Client: The target is a DUF4286 family protein from Ignavibacteriota, possibly just one domain of it.

Target sequence: MIRYNVSVSVPQDLVGEWESWMREKHIADVVATGKFISAQLWRVLEPESADSVQFSVEYTAENLAEYEEYRAKYAPALQADHTTIFGTRVTASRRVLSEIQQW

Starting antibody Fv: VH: EVQLVQSGAEVKKPGASVKVSCKASGYTFTKYMMSWVRQAPGQRLEWMGYIIRDGSMIKYNEKFTGRVTITRDTSASTAYMELSSLRSEDTAVYYCARIRPIVTDDDEDDSEYWGQGTLVTVSS VL: DIQMTQSPSSLSASVGDRVTITCRASQDVGKRLNWYQQKPGKAPKLLLYYASNLESGVPSRFSGSGSGTDYTLTISSLQPEDFATYFCQQNLGPEYTFGGGTKVEIK

Computed backbone of the complex, before any changes:
Amino acid sequence: MIRYNVSVSVPQDLVGEWESWMREKHIADVVATGKFISAQLWRVLEPESADSVQFSVEYTAENLAEYEEYRAKYAPALQADHTTIFGTRVTASRRVLSEIQQW
Amino acid sequence: EVQLVQSGAEVKKPGASVKVSCKASGYTFTKYMMSWVRQAPGQRLEWMGYIIRDGSMIKYNEKFTGRVTITRDTSASTAYMELSSLRSEDTAVYYCARIRPIVTDDDEDDSEYWGQGTLVTVSS
Amino acid sequence: DIQMTQSPSSLSASVGDRVTITCRASQDVGKRLNWYQQKPGKAPKLLLYYASNLESGVPSRFSGSGSGTDYTLTISSLQPEDFATYFCQQNLGPEYTFGGGTKVEIK
Repeated sequence: MIRYNVSVSVPQDLVGEWESWMREKHIADVVATGKFISAQLWRVLEPESADSVQFSVEYTAENLAEYEEYRAKYAPALQADHTTIFGTRVTASRRVLSEIQQW
Repeated sequence: EVQLVQSGAEVKKPGASVKVSCKASGYTFTKYMMSWVRQAPGQRLEWMGYIIRDGSMIKYNEKFTGRVTITRDTSASTAYMELSSLRSEDTAVYYCARIRPIVTDDDEDDSEYWGQGTLVTVSS
Repeated sequence: DIQMTQSPSSLSASVGDRVTITCRASQDVGKRLNWYQQKPGKAPKLLLYYASNLESGVPSRFSGSGSGTDYTLTISSLQPEDFATYFCQQNLGPEYTFGGGTKVEIK
């Protein structure tokens, strides 16, 4: 299993709009590519940030090849959708994780 | 060869429910989003909701939340839309549609297809 | 919440005319804009997606342009089969919303 993690910093005044669009549209669009088997949206409680709220969006892919196809074919257009609405005020960083073991 | 065939017209009384079916053929049913749209006489199209993949993700237009239920039977390649507590303003043609994905896979036919429509008349 | 406003609401034209229909979104939709054709008693037919891309089987006399909030459908030389109502639709979300339509009638 591969975990695609998107860590997102959202200014306080955009949290409502960002969370709504993520839950009601964007995450569904990402999953609809067929490259991820599941998604989760998490609010980061620690560490805190003074001016923004941190979120973690967790997508699970069957394997690395599915993630790599997502990145190559689908991610640019889907990231452009996010930029159209939120510009540069919402920032993101990304990690790709390989599961070693689950308990 | 893609076809979406909807159930026949219905006449209902206020307060009843209606369940419209949409049978799909000619493609991998779970690959594409199925959307429901209605059109009252002389009015613009109104999106009602969608269901994608294995049915794990469903979104409703908030105007219909609480009255609309979208389901599917993957073994029968059939989608369903049920609208409850019918009112006269729910008189409309109800469409299912296989929506073109917003990001396409160049290995598949991604064209958009619509069912023929189902007239639901709510008469007092 | 994204409202779609079409102009004009109707127009009369002759075969061979160039027809232009406009659609304005209440906010930037990032070219996530479709155009549909609908004839009486029929389901809508997708003509254009992502503002300017032709759906398969759609004649090249149909074209789309625009960005941001302002989008245009153009029919370069109107044919008898093009007398219909045309709708824009945004799919940036979170909801999908349609314009009120533009009826193209024979003069």

Consultant: All structures and binding effects here, however plausible, are computed rather than measured.

Client: Numbering each chain sequentially, what does VL Leu92→Val do?

Consultant: Leu92, in CDR-L3, rests against the target's Asp81 and Ile85, and its backbone hydrogen-bonds to target Trp21. The variant ranks far worse and is dropped. No reliable complex emerges, so I can only infer that the shorter valine falls short of that surface.

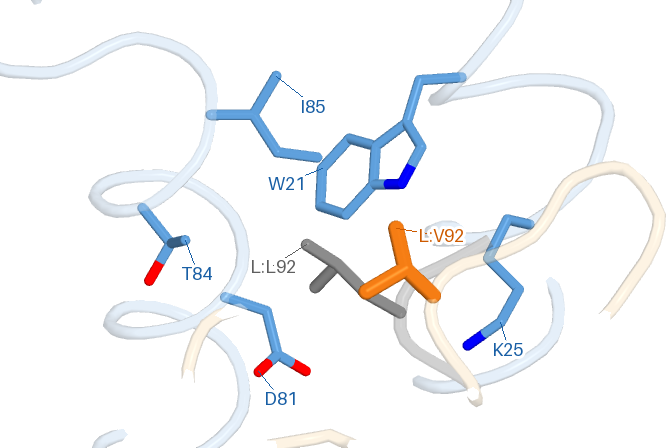
VL Leu92→Val overlaid on the starting pose near Trp21, Asp81 and Ile85, with the old side chain gray, the new one orange and target residues blue. Only one of the repeated predictions is pictured each time, with dashes for its possible hydrogen bonds; the discussion ignores those that don't recur across predictions.

Client: What about VH Val103→Trp?

Consultant: This CDR-H3 valine lies against target Tyr74 and Leu78. Predicted binding is essentially unchanged, so valine stays. Tryptophan keeps Tyr74 and trades Leu78 for Ala32 and Thr33, apparently an even exchange.

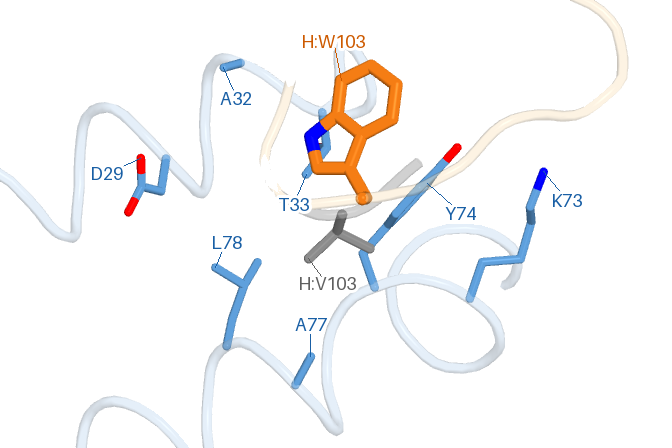
VH Val103→Trp with target Ala32, Thr33, Tyr74 and Leu78.

Client: And VL Asp28→Trp?

Consultant: Asp28, in CDR-L1, leans on target Thr84. The substitution is predicted to weaken binding greatly and is discarded. The placement of the antibody becomes uncertain; perhaps a bulky ring is hard to accommodate beside that polar residue.

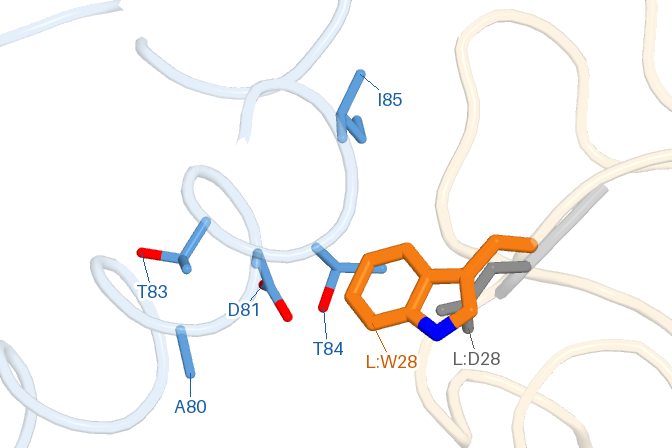
VL Asp28→Trp overlaid on the starting pose near target Asp81, Thr84 and Ile85.

Client: How does VL Leu92→Phe fare?

Consultant: It replaces the same leucine that meets target Trp21, Asp81 and Ile85. This variant ranks better and becomes the baseline. Phenylalanine loses the Trp21 hydrogen bond but covers Thr84 along with Asp81 and Ile85, so a broader hydrophobic face probably helps. Elsewhere, VH Arg53 gains target Ile37 and VH Pro101 gains Tyr74, while VL Asp28 and VL Tyr96 ease away from the target.

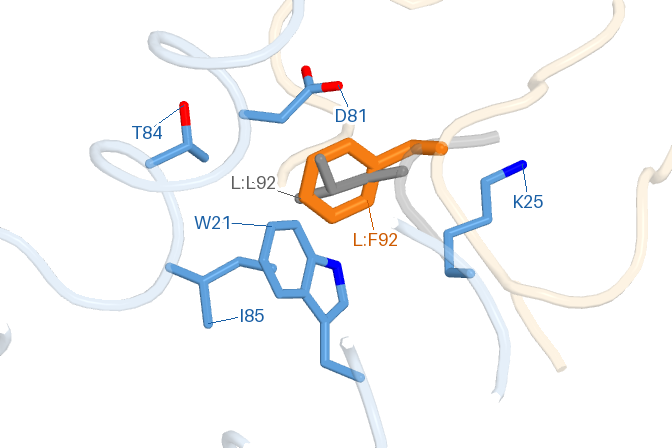
VL Leu92→Phe with target Trp21, Asp81, Thr84 and Ile85.

Client: What happens next door with VL Gly93→Arg?

Consultant: The glycine's backbone hydrogen-bonds to target Lys25. Arginine ranks far worse, so glycine remains. Without a dependable pose the cause is uncertain, but a long, positive side chain could crowd the loop or repel that lysine.

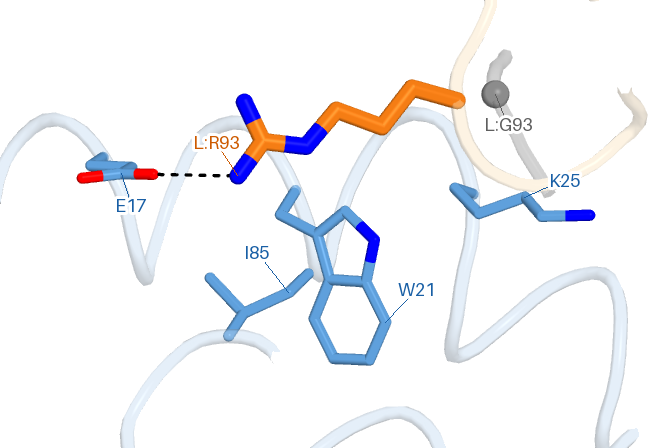
VL Gly93→Arg with target Trp21 and Lys25.

Client: And VH Asp110→His?

Consultant: Asp110, in CDR-H3, forms a salt bridge with target Lys73, and both touches and hydrogen-bonds to Tyr74. Histidine is predicted to weaken binding sharply and is not kept. It only grazes Tyr74, and other contacts disappear, including VH Thr104 with target Ala77 and VL Gly93 with Lys25. The carboxylate likely helps anchor the loop.

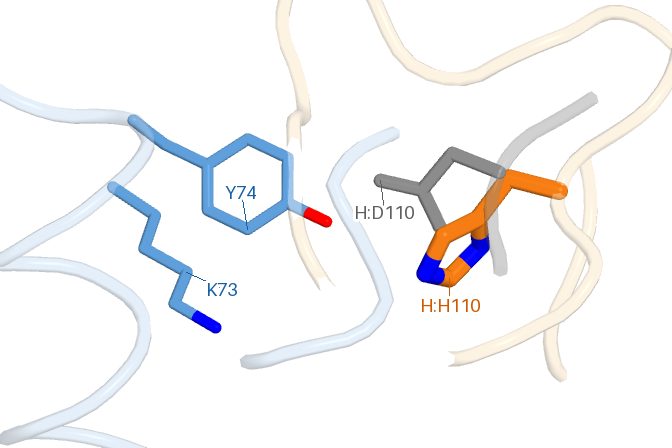
VH Asp110→His with target Lys73 and Tyr74.

Client: What does VH Ile52→Trp do?

Consultant: Ile52, in CDR-H2, sits on a hydrophobic helical patch formed by target Ala28, Val31 and Ala32. The variant ranks much worse, and isoleucine stays. Tryptophan loses Ala28, while VH Arg53 and VH Met57 both come off Val31. New contacts form elsewhere, but the ring seems too large for this close fit.

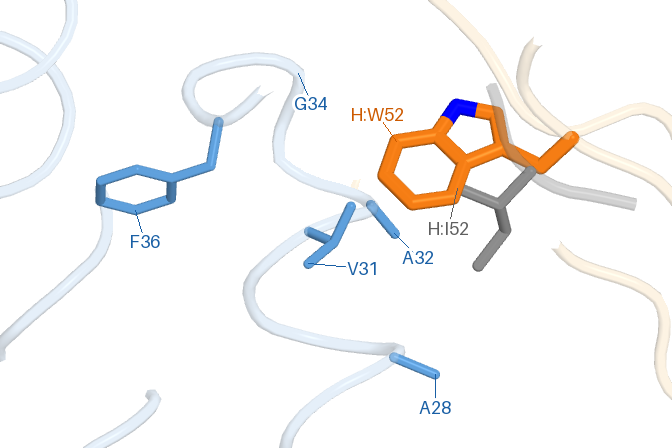
VH Ile52→Trp with target Ala28, Val31 and Ala32.

Client: How about VL Asp28→Gln?

Consultant: In the current baseline, Asp28 only brushes target Thr84. The ranking hardly moves, so the substitution is not adopted. Glutamine makes fuller contact with Thr84, but this peripheral contact appears to add little. Unlike the earlier tryptophan, a flexible polar side chain is tolerated.

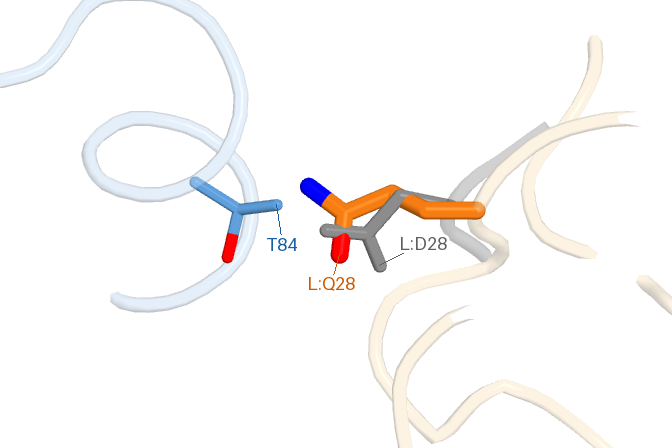
VL Asp28→Gln with target Thr84.

Client: And VH Val103→Ser?

Consultant: Val103 now rests against target Lys73 and Tyr74. Serine is predicted to strengthen binding and joins VL Phe92 in the baseline. It keeps the Tyr74 contact and hydrogen-bonds to the backbone of Lys73. VH Ile102 also gains target Asp29, though VH Thr104 leaves Ala77. Since tryptophan's bulk brought no benefit, a well-placed hydroxyl probably matters more here than size.

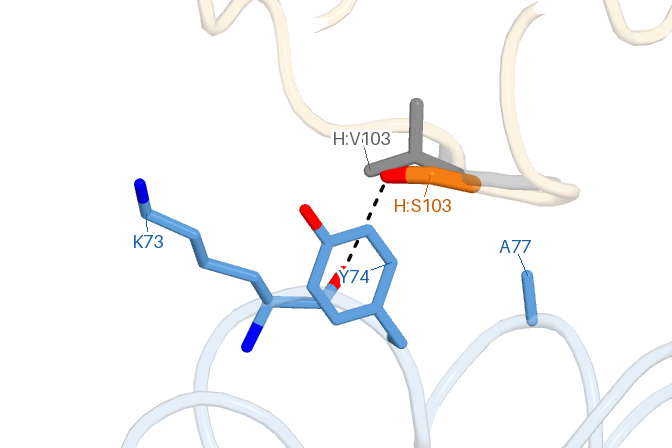
VH Val103→Ser with target Lys73 and Tyr74.

Client: What about its neighbor, with VH Ile102→Tyr?

Consultant: Ile102 spans target Asp29 and Leu78. Tyrosine ranks worse and is set aside. It keeps Leu78, reaches Ala77 and hydrogen-bonds to Asp81, but gives up Asp29. A compact side chain bridging the target's helices may be worth more than that new bond.

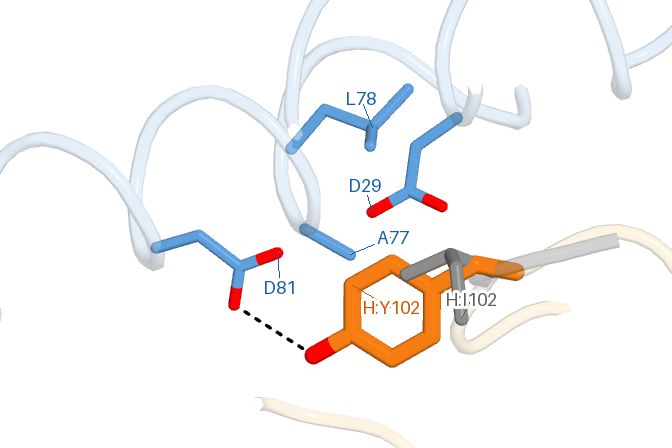
VH Ile102→Tyr with target Asp29, Ala77, Leu78 and Asp81.

Client: How does VH Arg53→Tyr compare?

Consultant: Arg53, in CDR-H2, lies across target Val31 and Ile37. The substitution is predicted to weaken binding, so arginine stays. Tyrosine retains those contacts and adds a hydrogen bond to the backbone of target Phe36, while VH Lys31 moves away from the similarly charged target Lys35. That all looks favorable, so the contacts do not explain the result.

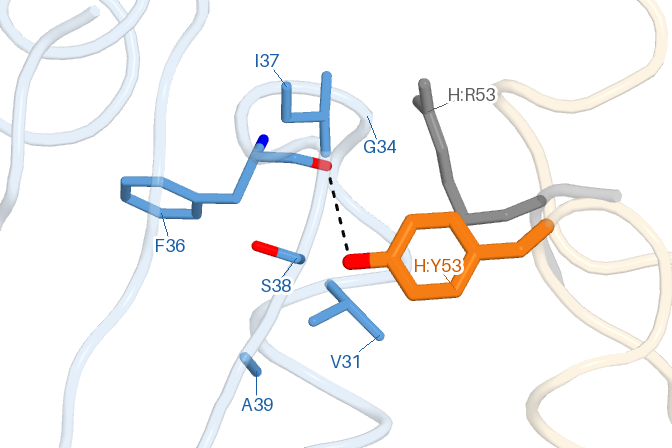
VH Arg53→Tyr with target Val31, Phe36 and Ile37.

Client: And VH Pro101→Ser?

Consultant: This CDR-H3 proline nestles against target Thr33 and Tyr74. The variant ranks worse and is not carried forward. Serine holds Tyr74 and hydrogen-bonds to the backbone of target Ala32, but loses Thr33, and VH Asp105 slips off Lys73. Proline's rigid ring may keep the loop in shape.

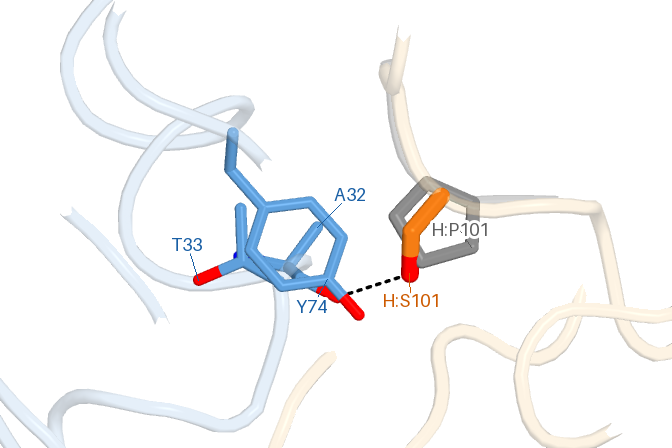
VH Pro101→Ser with target Ala32, Thr33 and Tyr74.

Client: What comes of VL Arg32→Ser?

Consultant: Arg32, in CDR-L1, forms salt bridges with target Asp29 and Asp81, but also sits near the positive Lys25. Predicted binding stays about level, and the baseline keeps arginine. Serine hydrogen-bonds to Asp81; VH Tyr50 gains target Ala28 and VL Phe92 gains Asp81, while VL Gly93 loses its bond to Lys25. Those gains and the relief from repulsion may offset the missing salt bridges.

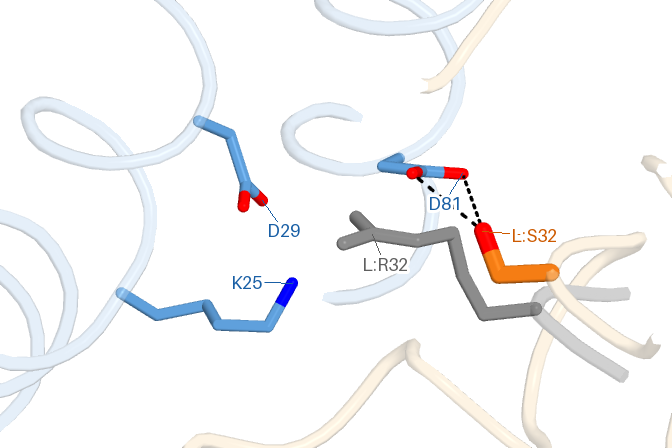
VL Arg32→Ser with target Lys25, Asp29 and Asp81.

Client: What about VH Pro101→Trp?

Consultant: Again the proline starts against target Thr33 and Tyr74. Tryptophan is predicted to weaken binding, so proline remains. The larger ring adds target Asp29 and Ala32, and VH Thr104 forms new hydrogen bonds, but VH Ile102 leaves Asp29 and Leu78, and VH Met57 leaves Ile27. With small and large replacements both falling behind, proline's hold on loop shape is a plausible explanation.

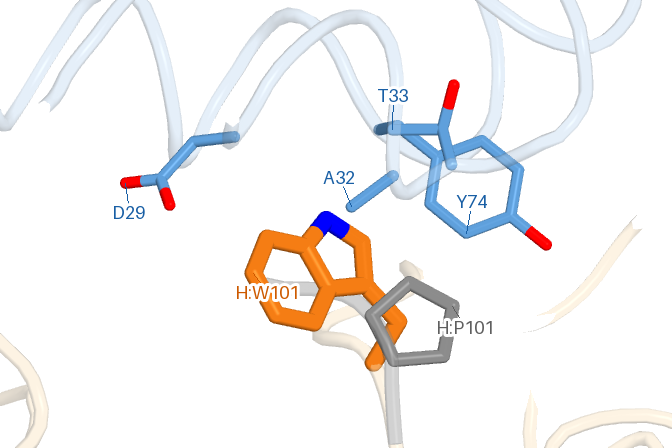
VH Pro101→Trp with target Asp29, Ala32, Thr33 and Tyr74.

Client: And VH Met57→Ala?

Consultant: Met57, in CDR-H2, covers target Ile27, Ala28 and Val31. Alanine ranks worse and is dropped. It makes no lasting contact with the target, suggesting that methionine's length is needed to reach this hydrophobic patch.

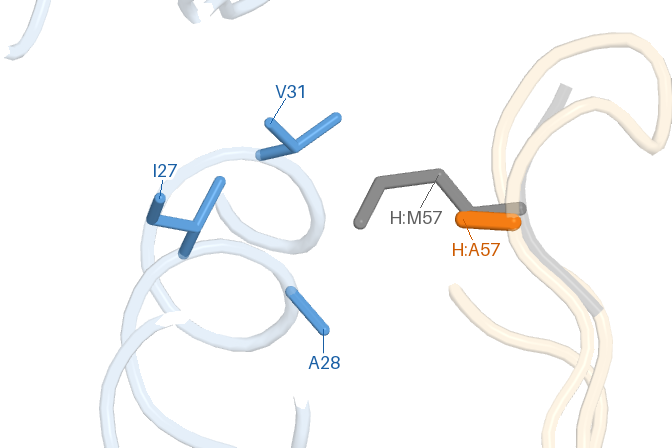
VH Met57→Ala with target Ile27, Ala28 and Val31.

Client: How does VH Arg53→Ser fare?

Consultant: This replaces the arginine stretched over target Val31 and Ile37. The variant ranks far worse and is discarded. It yields no trustworthy pose, but serine is probably too short to cover those residues. Tyrosine covered them and cost less, so reach seems to matter, although it cannot be the whole explanation.

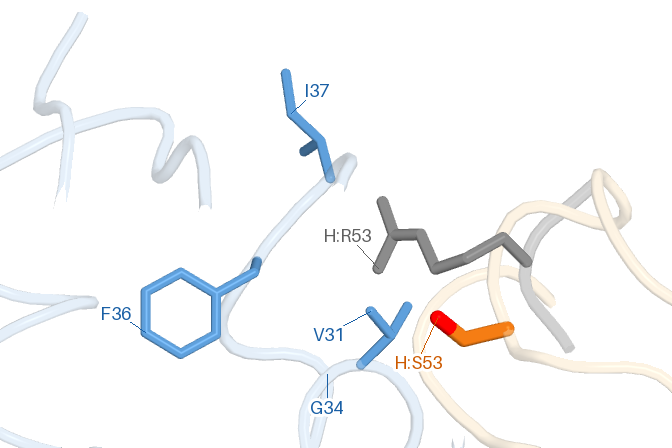
VH Arg53→Ser overlaid on the baseline pose near target Val31, Phe36 and Ile37.

Client: And VL Tyr96→Gly?

Consultant: Tyr96, in CDR-L3, only skims target Lys25 and Asp29. Glycine is predicted to weaken binding, so tyrosine stays. The position loses any consistent target contact, though VH Asp110 picks up a salt bridge with target Lys73. Such light contacts hardly explain the decline; the ring may instead support the surrounding loops.

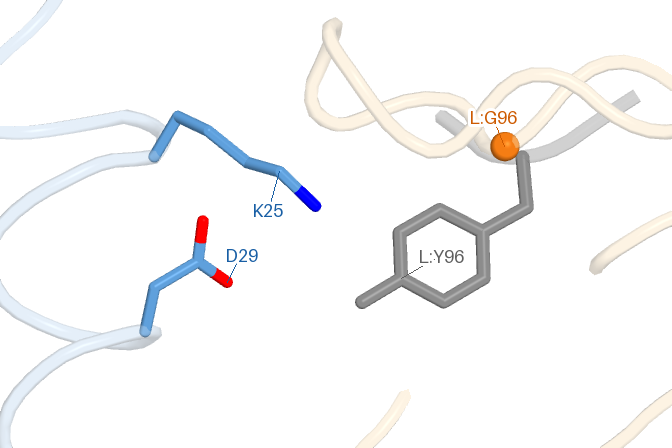
VL Tyr96→Gly with target Lys25 and Asp29.

Client: Which design is best overall?

Consultant: The one combining VL Leu92→Phe and VH Val103→Ser. It ranks far better than the starting design, and its interface is predicted with confidence.

Final sequence: VH: EVQLVQSGAEVKKPGASVKVSCKASGYTFTKYMMSWVRQAPGQRLEWMGYIIRDGSMIKYNEKFTGRVTITRDTSASTAYMELSSLRSEDTAVYYCARIRPISTDDDEDDSEYWGQGTLVTVSS VL: DIQMTQSPSSLSASVGDRVTITCRASQDVGKRLNWYQQKPGKAPKLLLYYASNLESGVPSRFSGSGSGTDYTLTISSLQPEDFATYFCQQNFGPEYTFGGGTKVEIK

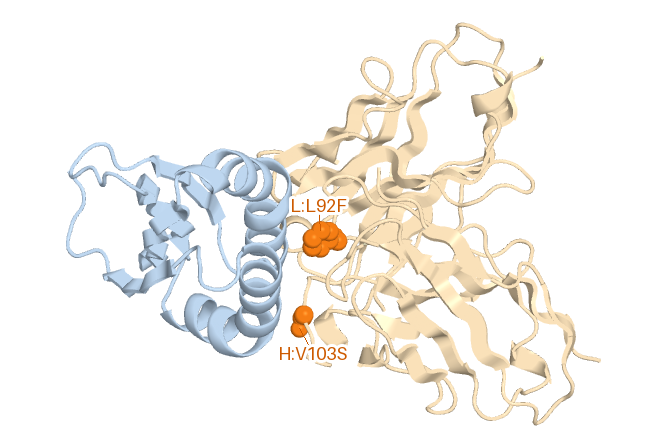
The final complex, with the target pale blue, the binder pale orange and the substituted side chains VL Phe92 and VH Ser103 as orange spheres.

Client: So what does this target want from a binder?

Consultant: The predictions favor closely fitted hydrophobic side chains on its helices: VH Ile52 and VH Met57 over the patch formed by target Ile27, Ala28, Val31 and Ala32, and an aromatic VL Phe92 against target Ile85. They also favor the long VH Arg53 across target Val31 and Ile37.

Around target Lys73 and Tyr74, they prefer a rigid VH Pro101, a small hydrogen-bonding VH Ser103 and an acidic VH Asp110, with VH Ile102 bridging target Asp29 and Leu78. Near target Lys25, they favor keeping VL Gly93 and VL Tyr96. VL positions 28 and 32 accept the polar replacements tried, without benefit.

The predictions argue against shortening VL 92, VH 53 or VH 57, against tryptophan at VH 52, VH 101 or VL 28, and against arginine at VL 93. Nor do they reward new contacts for their own sake: several variants add a hydrogen bond and still rank worse.